# Swapping side chains on a minibinder for ribosomal RNA small subunit methyltransferase G

The target, from Pseudomonadota: MNAREAARPPRDAPVRNAPGTTPVYRTGRDGSVRVSDRPFSRAALARHTVRMTVDITALRPVLDAGLQQLSLDPALAEPLLDYLALLQRWNATYNLTAIRDPHEMLVKHLLDSLAMQPYVAGLTSLADLGTGPGLPGIPLAIATPGLRVTLVESNGKKARFLREAVRQLRLNEVTVAETRIEAFQPETPFAAITARALATLPQILALGGHLLAADGHLLAMKGVVPDDEIAALPPGWQVQAIHRLQVPGLSAERHLLDIARSRA

The starting minibinder, 78 residues long: MKSPREQFREALREAREVYKRMKETGVSEELEKEFMELYRKAGRVYLKSLNDPEIKKLLMEMDKLYREVKELKRKQNQ

Backbone model:
């Protein structure tokens, strides 16, 4: 929940609420009635208990193992953990991601993003379309010195988080573009654009194809190979490659689709 | 066959033995490499066992041990 952390004199305090009549529980103290919610089942209790046992810094050996499996520099672990900790902190107020378990954030956000790193390693520039809390763009920027990354996000709360993350992590080659994708007009086209869970391949190209250099590539992350979306690609675009990705700790299929303009 | 819990406990036990040797003989490059191999082995077991509460507790013990190794190395370099 990332709302207004800085903007609140109060609140706190929400105030106002379900029944929403007299105050319904909001200060720091008297353990009384905040709780209309009591564990009614062993599953709910077990989930609560597990969630309270490990913090982000204890994930270092897990991240080290994941980086090793991806053949990435172990020195990346500290800045990547700093990003994850910042995301977790802001997510409490801003609801930047539905994944709240730190272990799942490590696998489903961080390691998932890094699995495509080899495919951006030689690029000069990348635009991350609809980047949300910076995924995959921030992990890729951390892991790929020399790559200029632009984080395209129209939501003001998410853009505020992105600016703070760039500042705190000292990501000097990262820019935040707070705009709709279709309205974005950079001075220089990008070597690649990427999108994760944004839209179908044809929709991504309709929104952001104008951002690509003539020889630029869309690098789209998908679970299963999306045969219907590939078949619907607009004229002038074709699949150059489909890479099966191995994400440490994730058994689900992941693919990176490499799409570029057809050559005449 | 060894369960993930047994694999993690074994890695942690061996890492504690390496730490004990570091305390007795100083942190050498060889001992640090040996510790980090066990540390990463534990991380791999964790990745296969995501959400096992016992393995999450063992991870906290490995993290504590890692911090102790780093502190020992820091004092050695003063």
């Amino acid at each position: 929940m990332n709302a207004r952390e800085a903007a609140r004199p109060p609140r706190d305090a929400p105030v106002r609420n379900a029944p929403g009549t007299t105050p319904v529980y909001r200060t720091g103290r008297d353990g009384s009635v905040r709780v209309s919610d009591r564990p009614f089942s062993r599953a709910a209790l077990a989930r609560h208990t597990v969630r309270m046992t490990v913090d982000i810094t204890a994930l270092r050996p897990v991240l080290d193992a994941g980086l090793q499996q991806l053949s990435l520099d172990p020195a990346l672990a500290e800045p990547l953990l700093d990003y994850l900790a910042l995301l977790q902190r802001w997510n409490a107020t801003y609801n930047l991601t539905a994944i709240r378990d730190p272990h799942e954030m490590l696998v489903k956000h961080l390691l998932d993003s890094l699995a495509m790193q080899p495919y951006v390693a030689g690029l000069t520039s990348l635009a991350d379309l609809g980047t949300g809390p910076g995924l995959p763009g921030i992990p890729l920027a951390i892991a790929t010195p020399g790559l200029r990354v632009t984080l395209v996000e129209s939501n003001g709360k998410k853009a505020r988080f992105l600016r703070e993350a760039v500042r705190q992590l000292r990501l000097n080659e990262v820019t935040v573009a707070e705009t709709r994708i279709e309205a974005f007009q950079p001075e220089t086209p990008f070597a690649a654009i990427t999108a994760r869970a944004l839209a179908t391949l044809p929709q991504i190209l309709a929104l952001g194809g104008h951002l690509l250099a003539a020889d630029g590539h869309l690098l789209a992350m998908k679970g299963v190979v999306p045969d219907d979306e590939i078949a619907a690609l607009p004229p002038g675009w074709q699949v150059q490659a489909i890479h099966r990705l191995q994400v440490p700790g994730l058994s689900a299929e992941r693919h990176l689709l490499d799409i570029a303009r057809s050559r005449a | 066959m060894k369960s993930p819990r047994e694999q993690f406990r074994e890695a942690l036990r061996e890492a504690r033995e390496v730490y004990k040797r570091m305390k007795e003989t100083g942190v050498s490059e060889e001992l640090e490499k040996e510790f980090m191999e066990l540390y990463r082995k534990a991380g791999r077991v964790y990745l296969k066992s995501l959400n096992d509460p016992e393995i999450k507790k063992l991870l906290m013990e490995m993290d504590k041990l890692y911090r102790e190794v780093k502190e020992l190395k820091r004092k050695q370099n003063q």

The site centres on a helical stretch of the target, where nonpolar Ala58, Pro61, Val62 and Ala65 lie beside polar Asp64 and Gln68. The target's His103 and its Pro248 to Leu250 loop are nearby. The binder meets this surface with helices 2 and 3.

Each design makes swaps in the incumbent, the best binder so far. All structures and outcomes come from a computer model's assessment of the interface, not from measurement.

## Met1Ser and Gly43Gln

Q: The binder's Met1 has no steady contact, while Gly43 in helix 2 grazes target Pro61, Val62 and Ala65. What do serine and glutamine do here?

A: The design scores far below the incumbent, and the model cannot place it reliably. Glutamine may crowd the target helix, though the swaps are not tested separately.

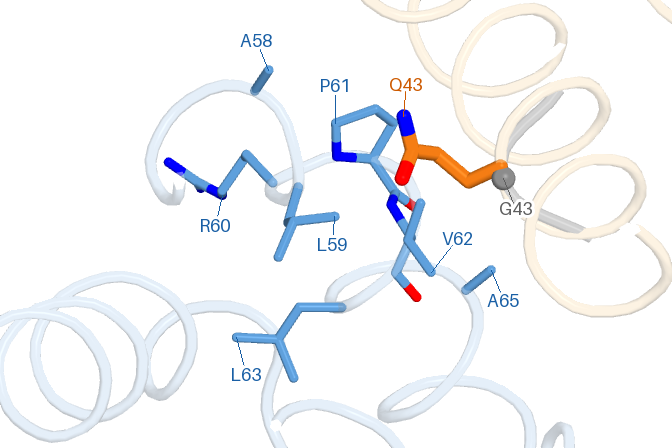
Gly43Gln overlaid on the incumbent's pose near target Pro61, Val62 and Ala65, with the old side chain gray, the new one orange and target residues blue. Throughout, dashed lines are the polar contacts of just the one model drawn; the discussion ignores those that don't recur across predictions.

## Asn51Asp and Lys56Arg

Q: Binder loop residue Asn51 brushes target Asp101, and Lys56 in helix 3 rests on target Val54. How do aspartate and arginine fare?

A: They score about level with the incumbent, which stays. In a shifted pose, Arg56 forms a salt bridge with target Asp101, and binder Arg40 with target Asp64. Lost hydrogen bonds to target Gln68 and Thr57 may offset these gains.

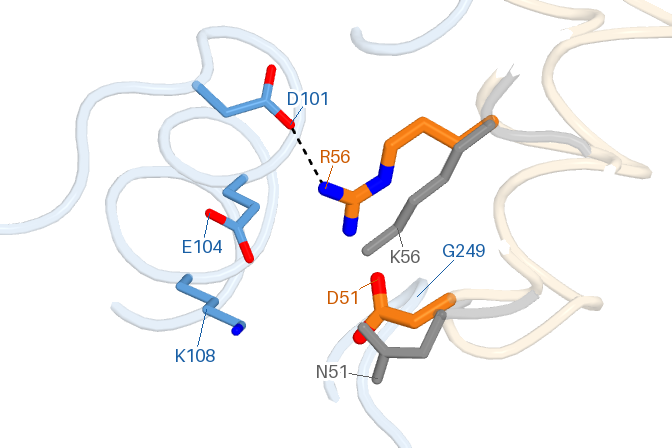
Asn51Asp and Lys56Arg near target Asp101 and Gly249, with the old binder laid onto the new pose.

## Lys56Leu and Met60Arg

Q: In binder helix 3, Lys56 touches target Val54, while Met60 has no stable partner. What about leucine and arginine?

A: This pair scores far below the incumbent. No dependable pose emerges, so contacts cannot show which swap is responsible.

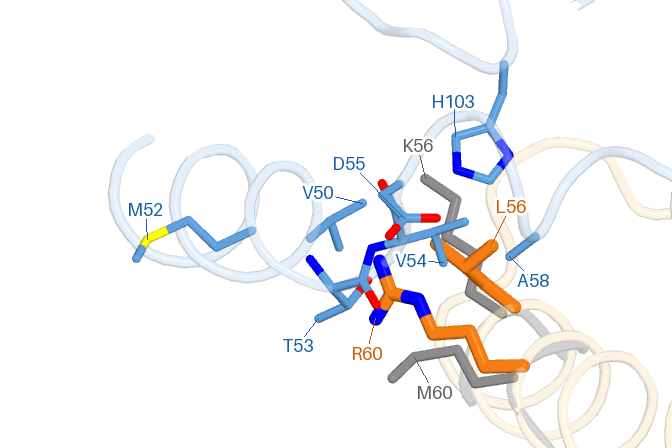
Lys56Leu and Met60Arg overlaid on the incumbent's pose near target Val54, Ala58 and His103.

## Met62Leu and Asp63Glu

Q: Further along helix 3, Met62 lacks a steady contact and Asp63 sits against target Ala58. What happens with leucine and glutamate?

A: The design scores above the incumbent, and both swaps carry forward. Leu62 meets target Pro61, Glu63 reaches target Thr57 as well as Ala58, and binder Leu50 picks up target Val107. Broader packing probably helps, but neither swap can claim the credit alone.

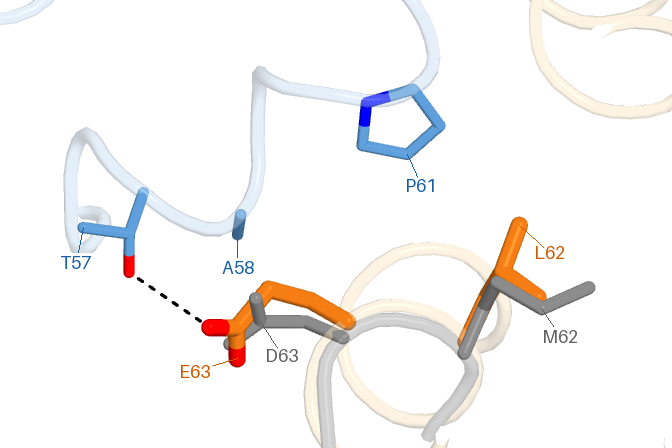
Met62Leu and Asp63Glu with target Thr57, Ala58 and Pro61.

## Leu47Met and Leu62Tyr

Q: Leu47 in binder helix 2 nestles among target Val62, Ala65, Pro248 and Gly249, while binder Leu62 touches target Pro61. How do methionine and tyrosine compare?

A: Together they score far below the incumbent, without a reliable pose. Either flexible methionine or bulky tyrosine could upset the fit.

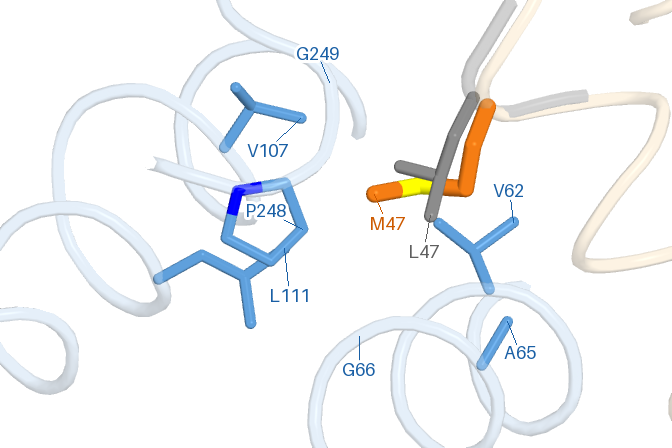
Leu47Met with target Val62, Ala65, Pro248 and Gly249.

## Leu47Thr

Q: What if only binder Leu47, lying between the target's helix and its Pro248 loop, changes to threonine?

A: Threonine scores far below leucine and leaves the placement uncertain. A shorter, more polar side chain probably cannot span this nonpolar pocket.

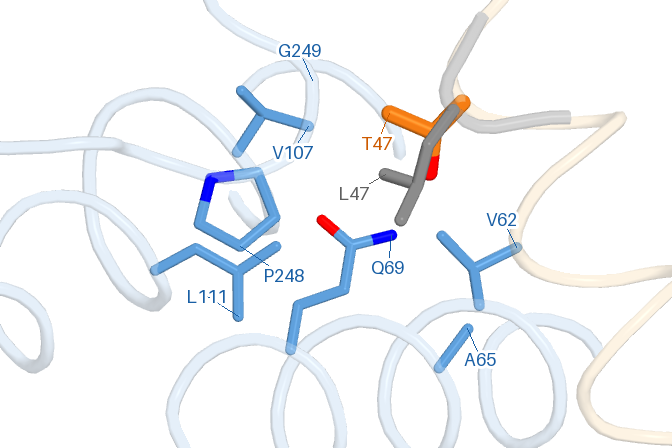
Leu47Thr overlaid on the incumbent's pose near target Val62, Ala65 and Pro248.

## Gly43Phe

Q: Binder Gly43 only skims target Pro61, Val62 and Ala65. What does phenylalanine do in its place?

A: The result scores far below the incumbent, with no trustworthy pose. The ring is likely too large for the gap between the helices.

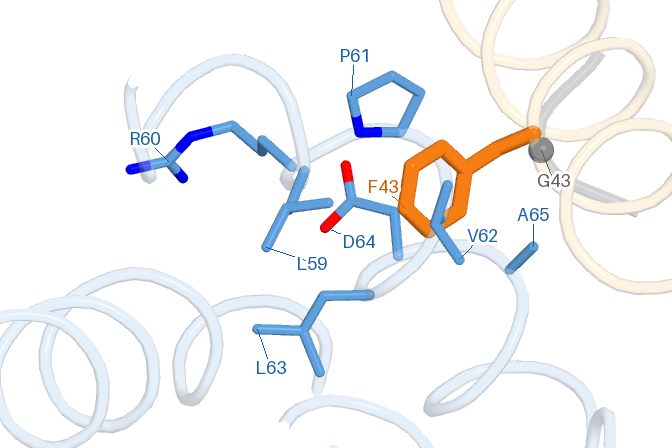
Gly43Phe overlaid on the incumbent's pose near target Pro61, Val62 and Ala65.

## Gly43Ala

Q: What does alanine do in place of that same glycine, which lightly touches target Pro61, Val62 and Ala65?

A: It scores far above the incumbent and takes over. The new methyl group presses against target Pro61 and Val62, plausibly filling a small gap, and alanine also suits a helix better than glycine.

The pose shifts too. Binder Tyr39 gains a hydrogen bond to the backbone of target Ala58, and binder Leu50 reaches target Gly249 and Leu250, while some contacts with target Arg60, Gln68 and His103 go.

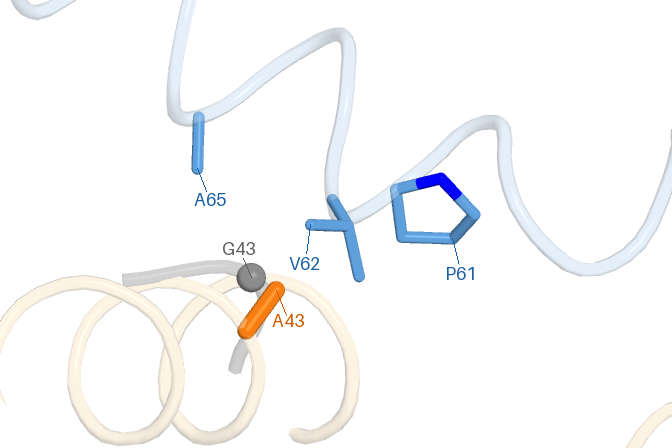
Gly43Ala with target Pro61, Val62 and Ala65.

## Ala43Gln and Leu50Arg

Q: Binder Ala43 now sits on target Pro61 and Val62, and binder loop residue Leu50 on target Gly249, Leu250 and Ser251. What follows from glutamine and arginine?

A: The design scores far below the incumbent. It docks differently, with Gln43 hydrogen-bonding to the backbone of target Ile242 and Arg50 pairing with target Asp227. The move suggests that the original site no longer accommodates it.

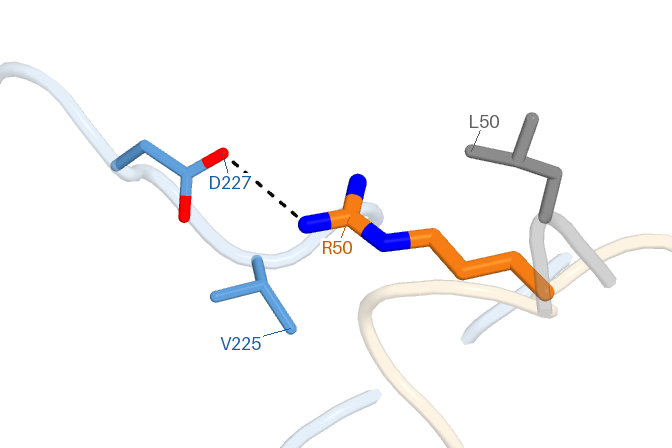
Leu50Arg near target Val225 and Asp227, with the old binder laid onto the new pose.

## Tyr39Leu

Q: Tyr39 in binder helix 2 leans on target Pro61 and hydrogen-bonds to the backbone of Ala58. How does leucine fare?

A: Leucine scores far above tyrosine, giving a new incumbent. It keeps the Pro61 contact without the hydrogen bond. Binder Arg40 gains a salt bridge with target Asp64, and binder Arg44 meets target Ala65, so the smaller side chain may let helix 2 settle more snugly.

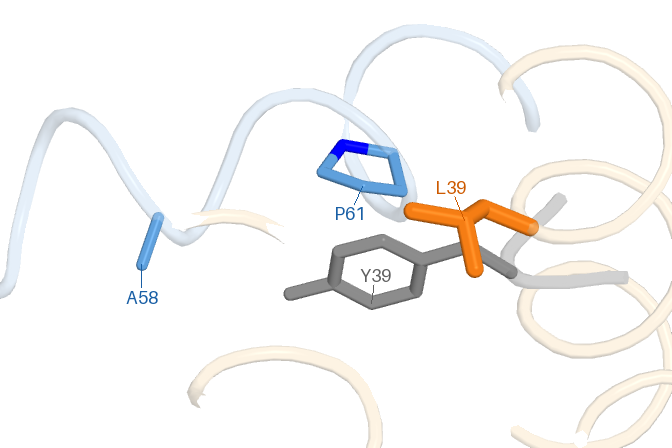
Tyr39Leu with target Ala58 and Pro61.

## Leu47Gln and Arg67Tyr

Q: Binder Leu47 fills its pocket and now shares a backbone hydrogen bond with target Gly249. Arg67 in helix 3 grazes target Val54 and Ala58. What about glutamine and tyrosine?

A: The pair scores far below the incumbent and cannot be placed with confidence. Burying a polar amide may be costly, although the tyrosine could also contribute.

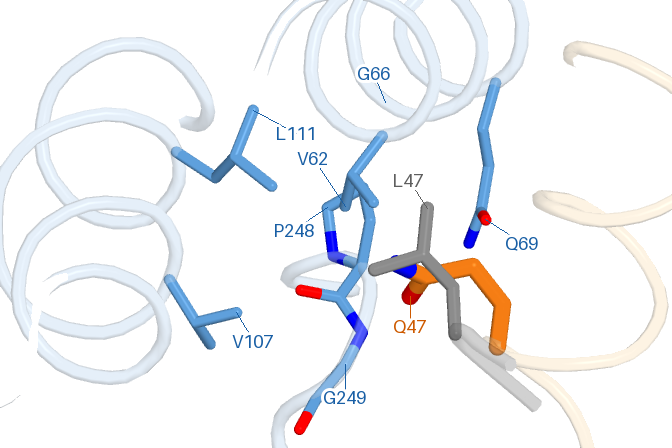
Leu47Gln overlaid on the incumbent's pose near target Val62, Pro248 and Gly249.

## Glu63Leu

Q: Glu63 in binder helix 3 lies against target Ala58 and His103, hydrogen-bonding to the histidine. What does leucine change?

A: This design scores far below the incumbent. Leu63 only brushes target Ala58, Leu59 and His103, and helix 2 loses some packing. Leucine's side chain cannot hydrogen-bond, so the swap probably removes a useful anchor.

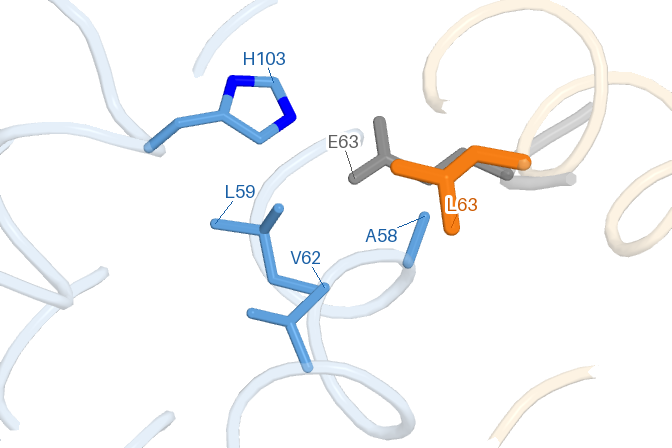
Glu63Leu with target Ala58, Leu59, Val62 and His103.

## Leu47Phe

Q: Binder Leu47 contacts target Val62, Ala65, Pro248 and Gly249. How does an aromatic ring compare?

A: Phenylalanine scores below the incumbent. It also reaches target Gly66, Val107 and Leu111, but the backbone hydrogen bond to Gly249 disappears and binder Ala43 and Arg44 lose some packing. The ring may prop helix 2 away from the target.

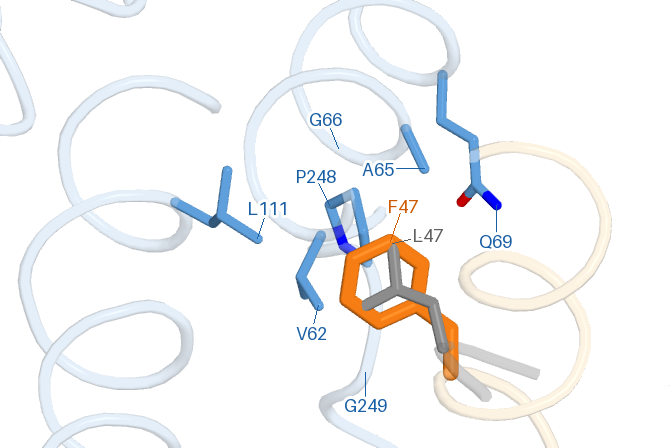
Leu47Phe with target Val62, Gly66, Leu111 and Gly249.

## Ala43Val and Tyr46Leu

Q: In binder helix 2, Ala43 touches target Pro61 and Val62, and Tyr46 also meets Val62. What do valine and leucine bring?

A: They score far below the incumbent, and no convincing pose results. Branched valine may overfill the gap, but losing the tyrosine could matter too.

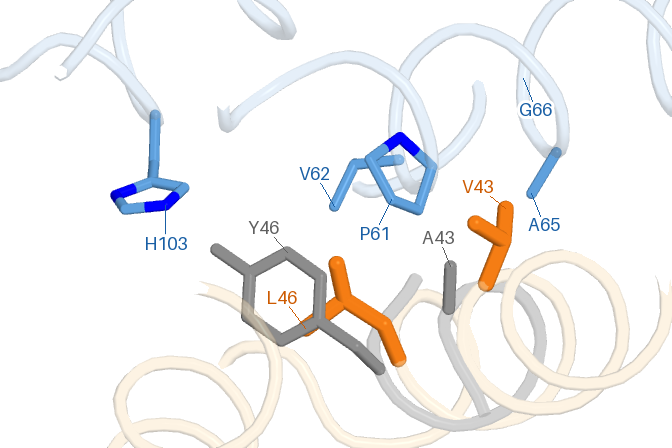
Ala43Val and Tyr46Leu overlaid on the incumbent's pose near target Pro61, Val62 and His103.

## Leu47Arg

Q: What happens when arginine replaces binder Leu47 among target Val62, Ala65, Pro248 and Gly249?

A: Arginine scores far below the incumbent, with its pose unresolved. A long, charged side chain is probably ill suited to these nonpolar surroundings.

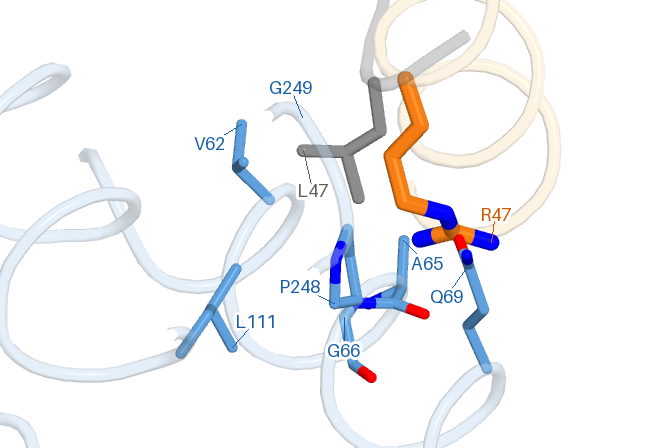
Leu47Arg overlaid on the incumbent's pose near target Val62, Ala65 and Pro248.

## Arg40His

Q: Arg40 in binder helix 2 forms a salt bridge with target Asp64. How does histidine do there?

A: The two score about the same, and arginine stays. His40 hydrogen-bonds to target Asp64 and touches Pro61, which may make up for the salt bridge.

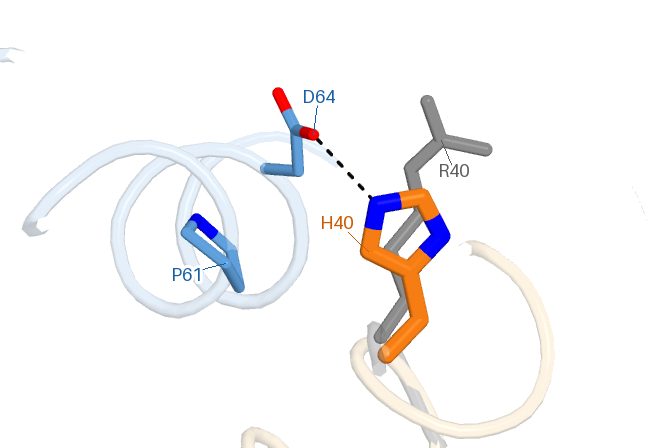
Arg40His with target Pro61 and Asp64.

## Leu47Ile and Leu50Val

Q: Binder Leu47 occupies its pocket, and both it and Leu50 touch target Gly249. What is the effect of isoleucine and valine?

A: The design scores below the incumbent. Val50 still touches Gly249, whereas Ile47 keeps target Val62, Ala65 and Pro248 but loses both its packing and its hydrogen bond with Gly249. That loss is a plausible cause, though the swaps are not separated.

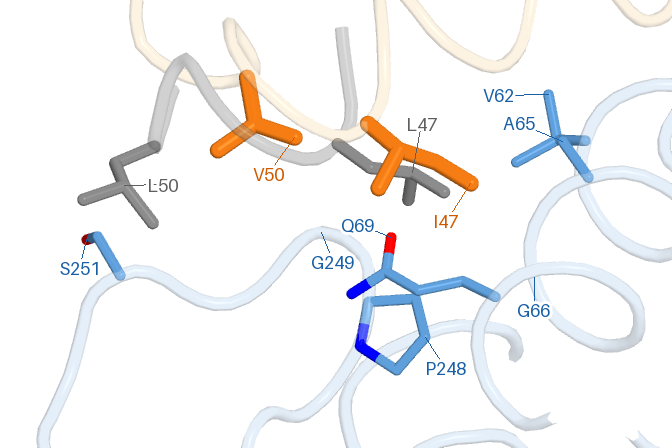
Leu47Ile and Leu50Val with target Val62, Pro248 and Gly249.

## The final design

The best design combines Tyr39Leu, Gly43Ala, Met62Leu and Asp63Glu. It scores far above the start, and its interface is predicted with confidence.

Its sequence: MKSPREQFREALREAREVYKRMKETGVSEELEKEFMELLRKAARVYLKSLNDPEIKKLLMELEKLYREVKELKRKQNQ

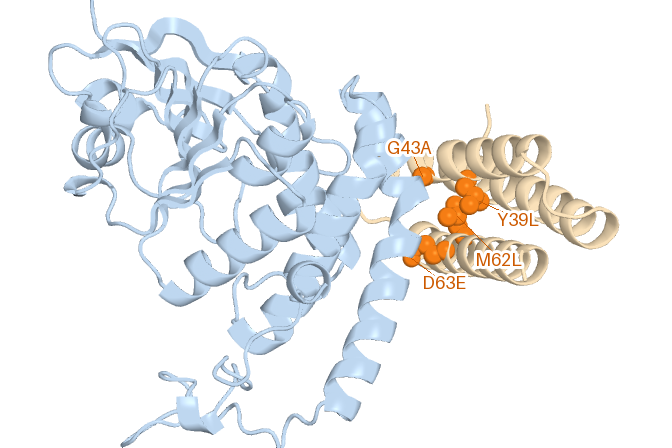
The final complex, with the target pale blue, the binder pale orange and side chains that differ from the start as orange spheres.

## What this target wants

The predictions favor closely fitting nonpolar side chains on binder helix 2: leucine at 39 against target Pro61, and alanine at 43 against target Pro61 and Val62. At 47, leucine links the target's helix and loop, and every design replacing it scores lower. Binder position 40 accepts arginine or histidine as a partner for target Asp64.

On helix 3, the predictions favor Leu62 and Glu63 together, with the leucine on target Pro61 and the glutamate hydrogen-bonded to target His103. Binder Arg44, Tyr46, Leu50, Lys56, Leu59, Met60 and Tyr66 complete the interface, though none is tested alone.

The modelling argues against anything larger than alanine at binder position 43, polar or differently shaped residues at 47, and leucine at 63. Extra contacts do not guarantee stronger predicted binding if they disturb the fit nearby.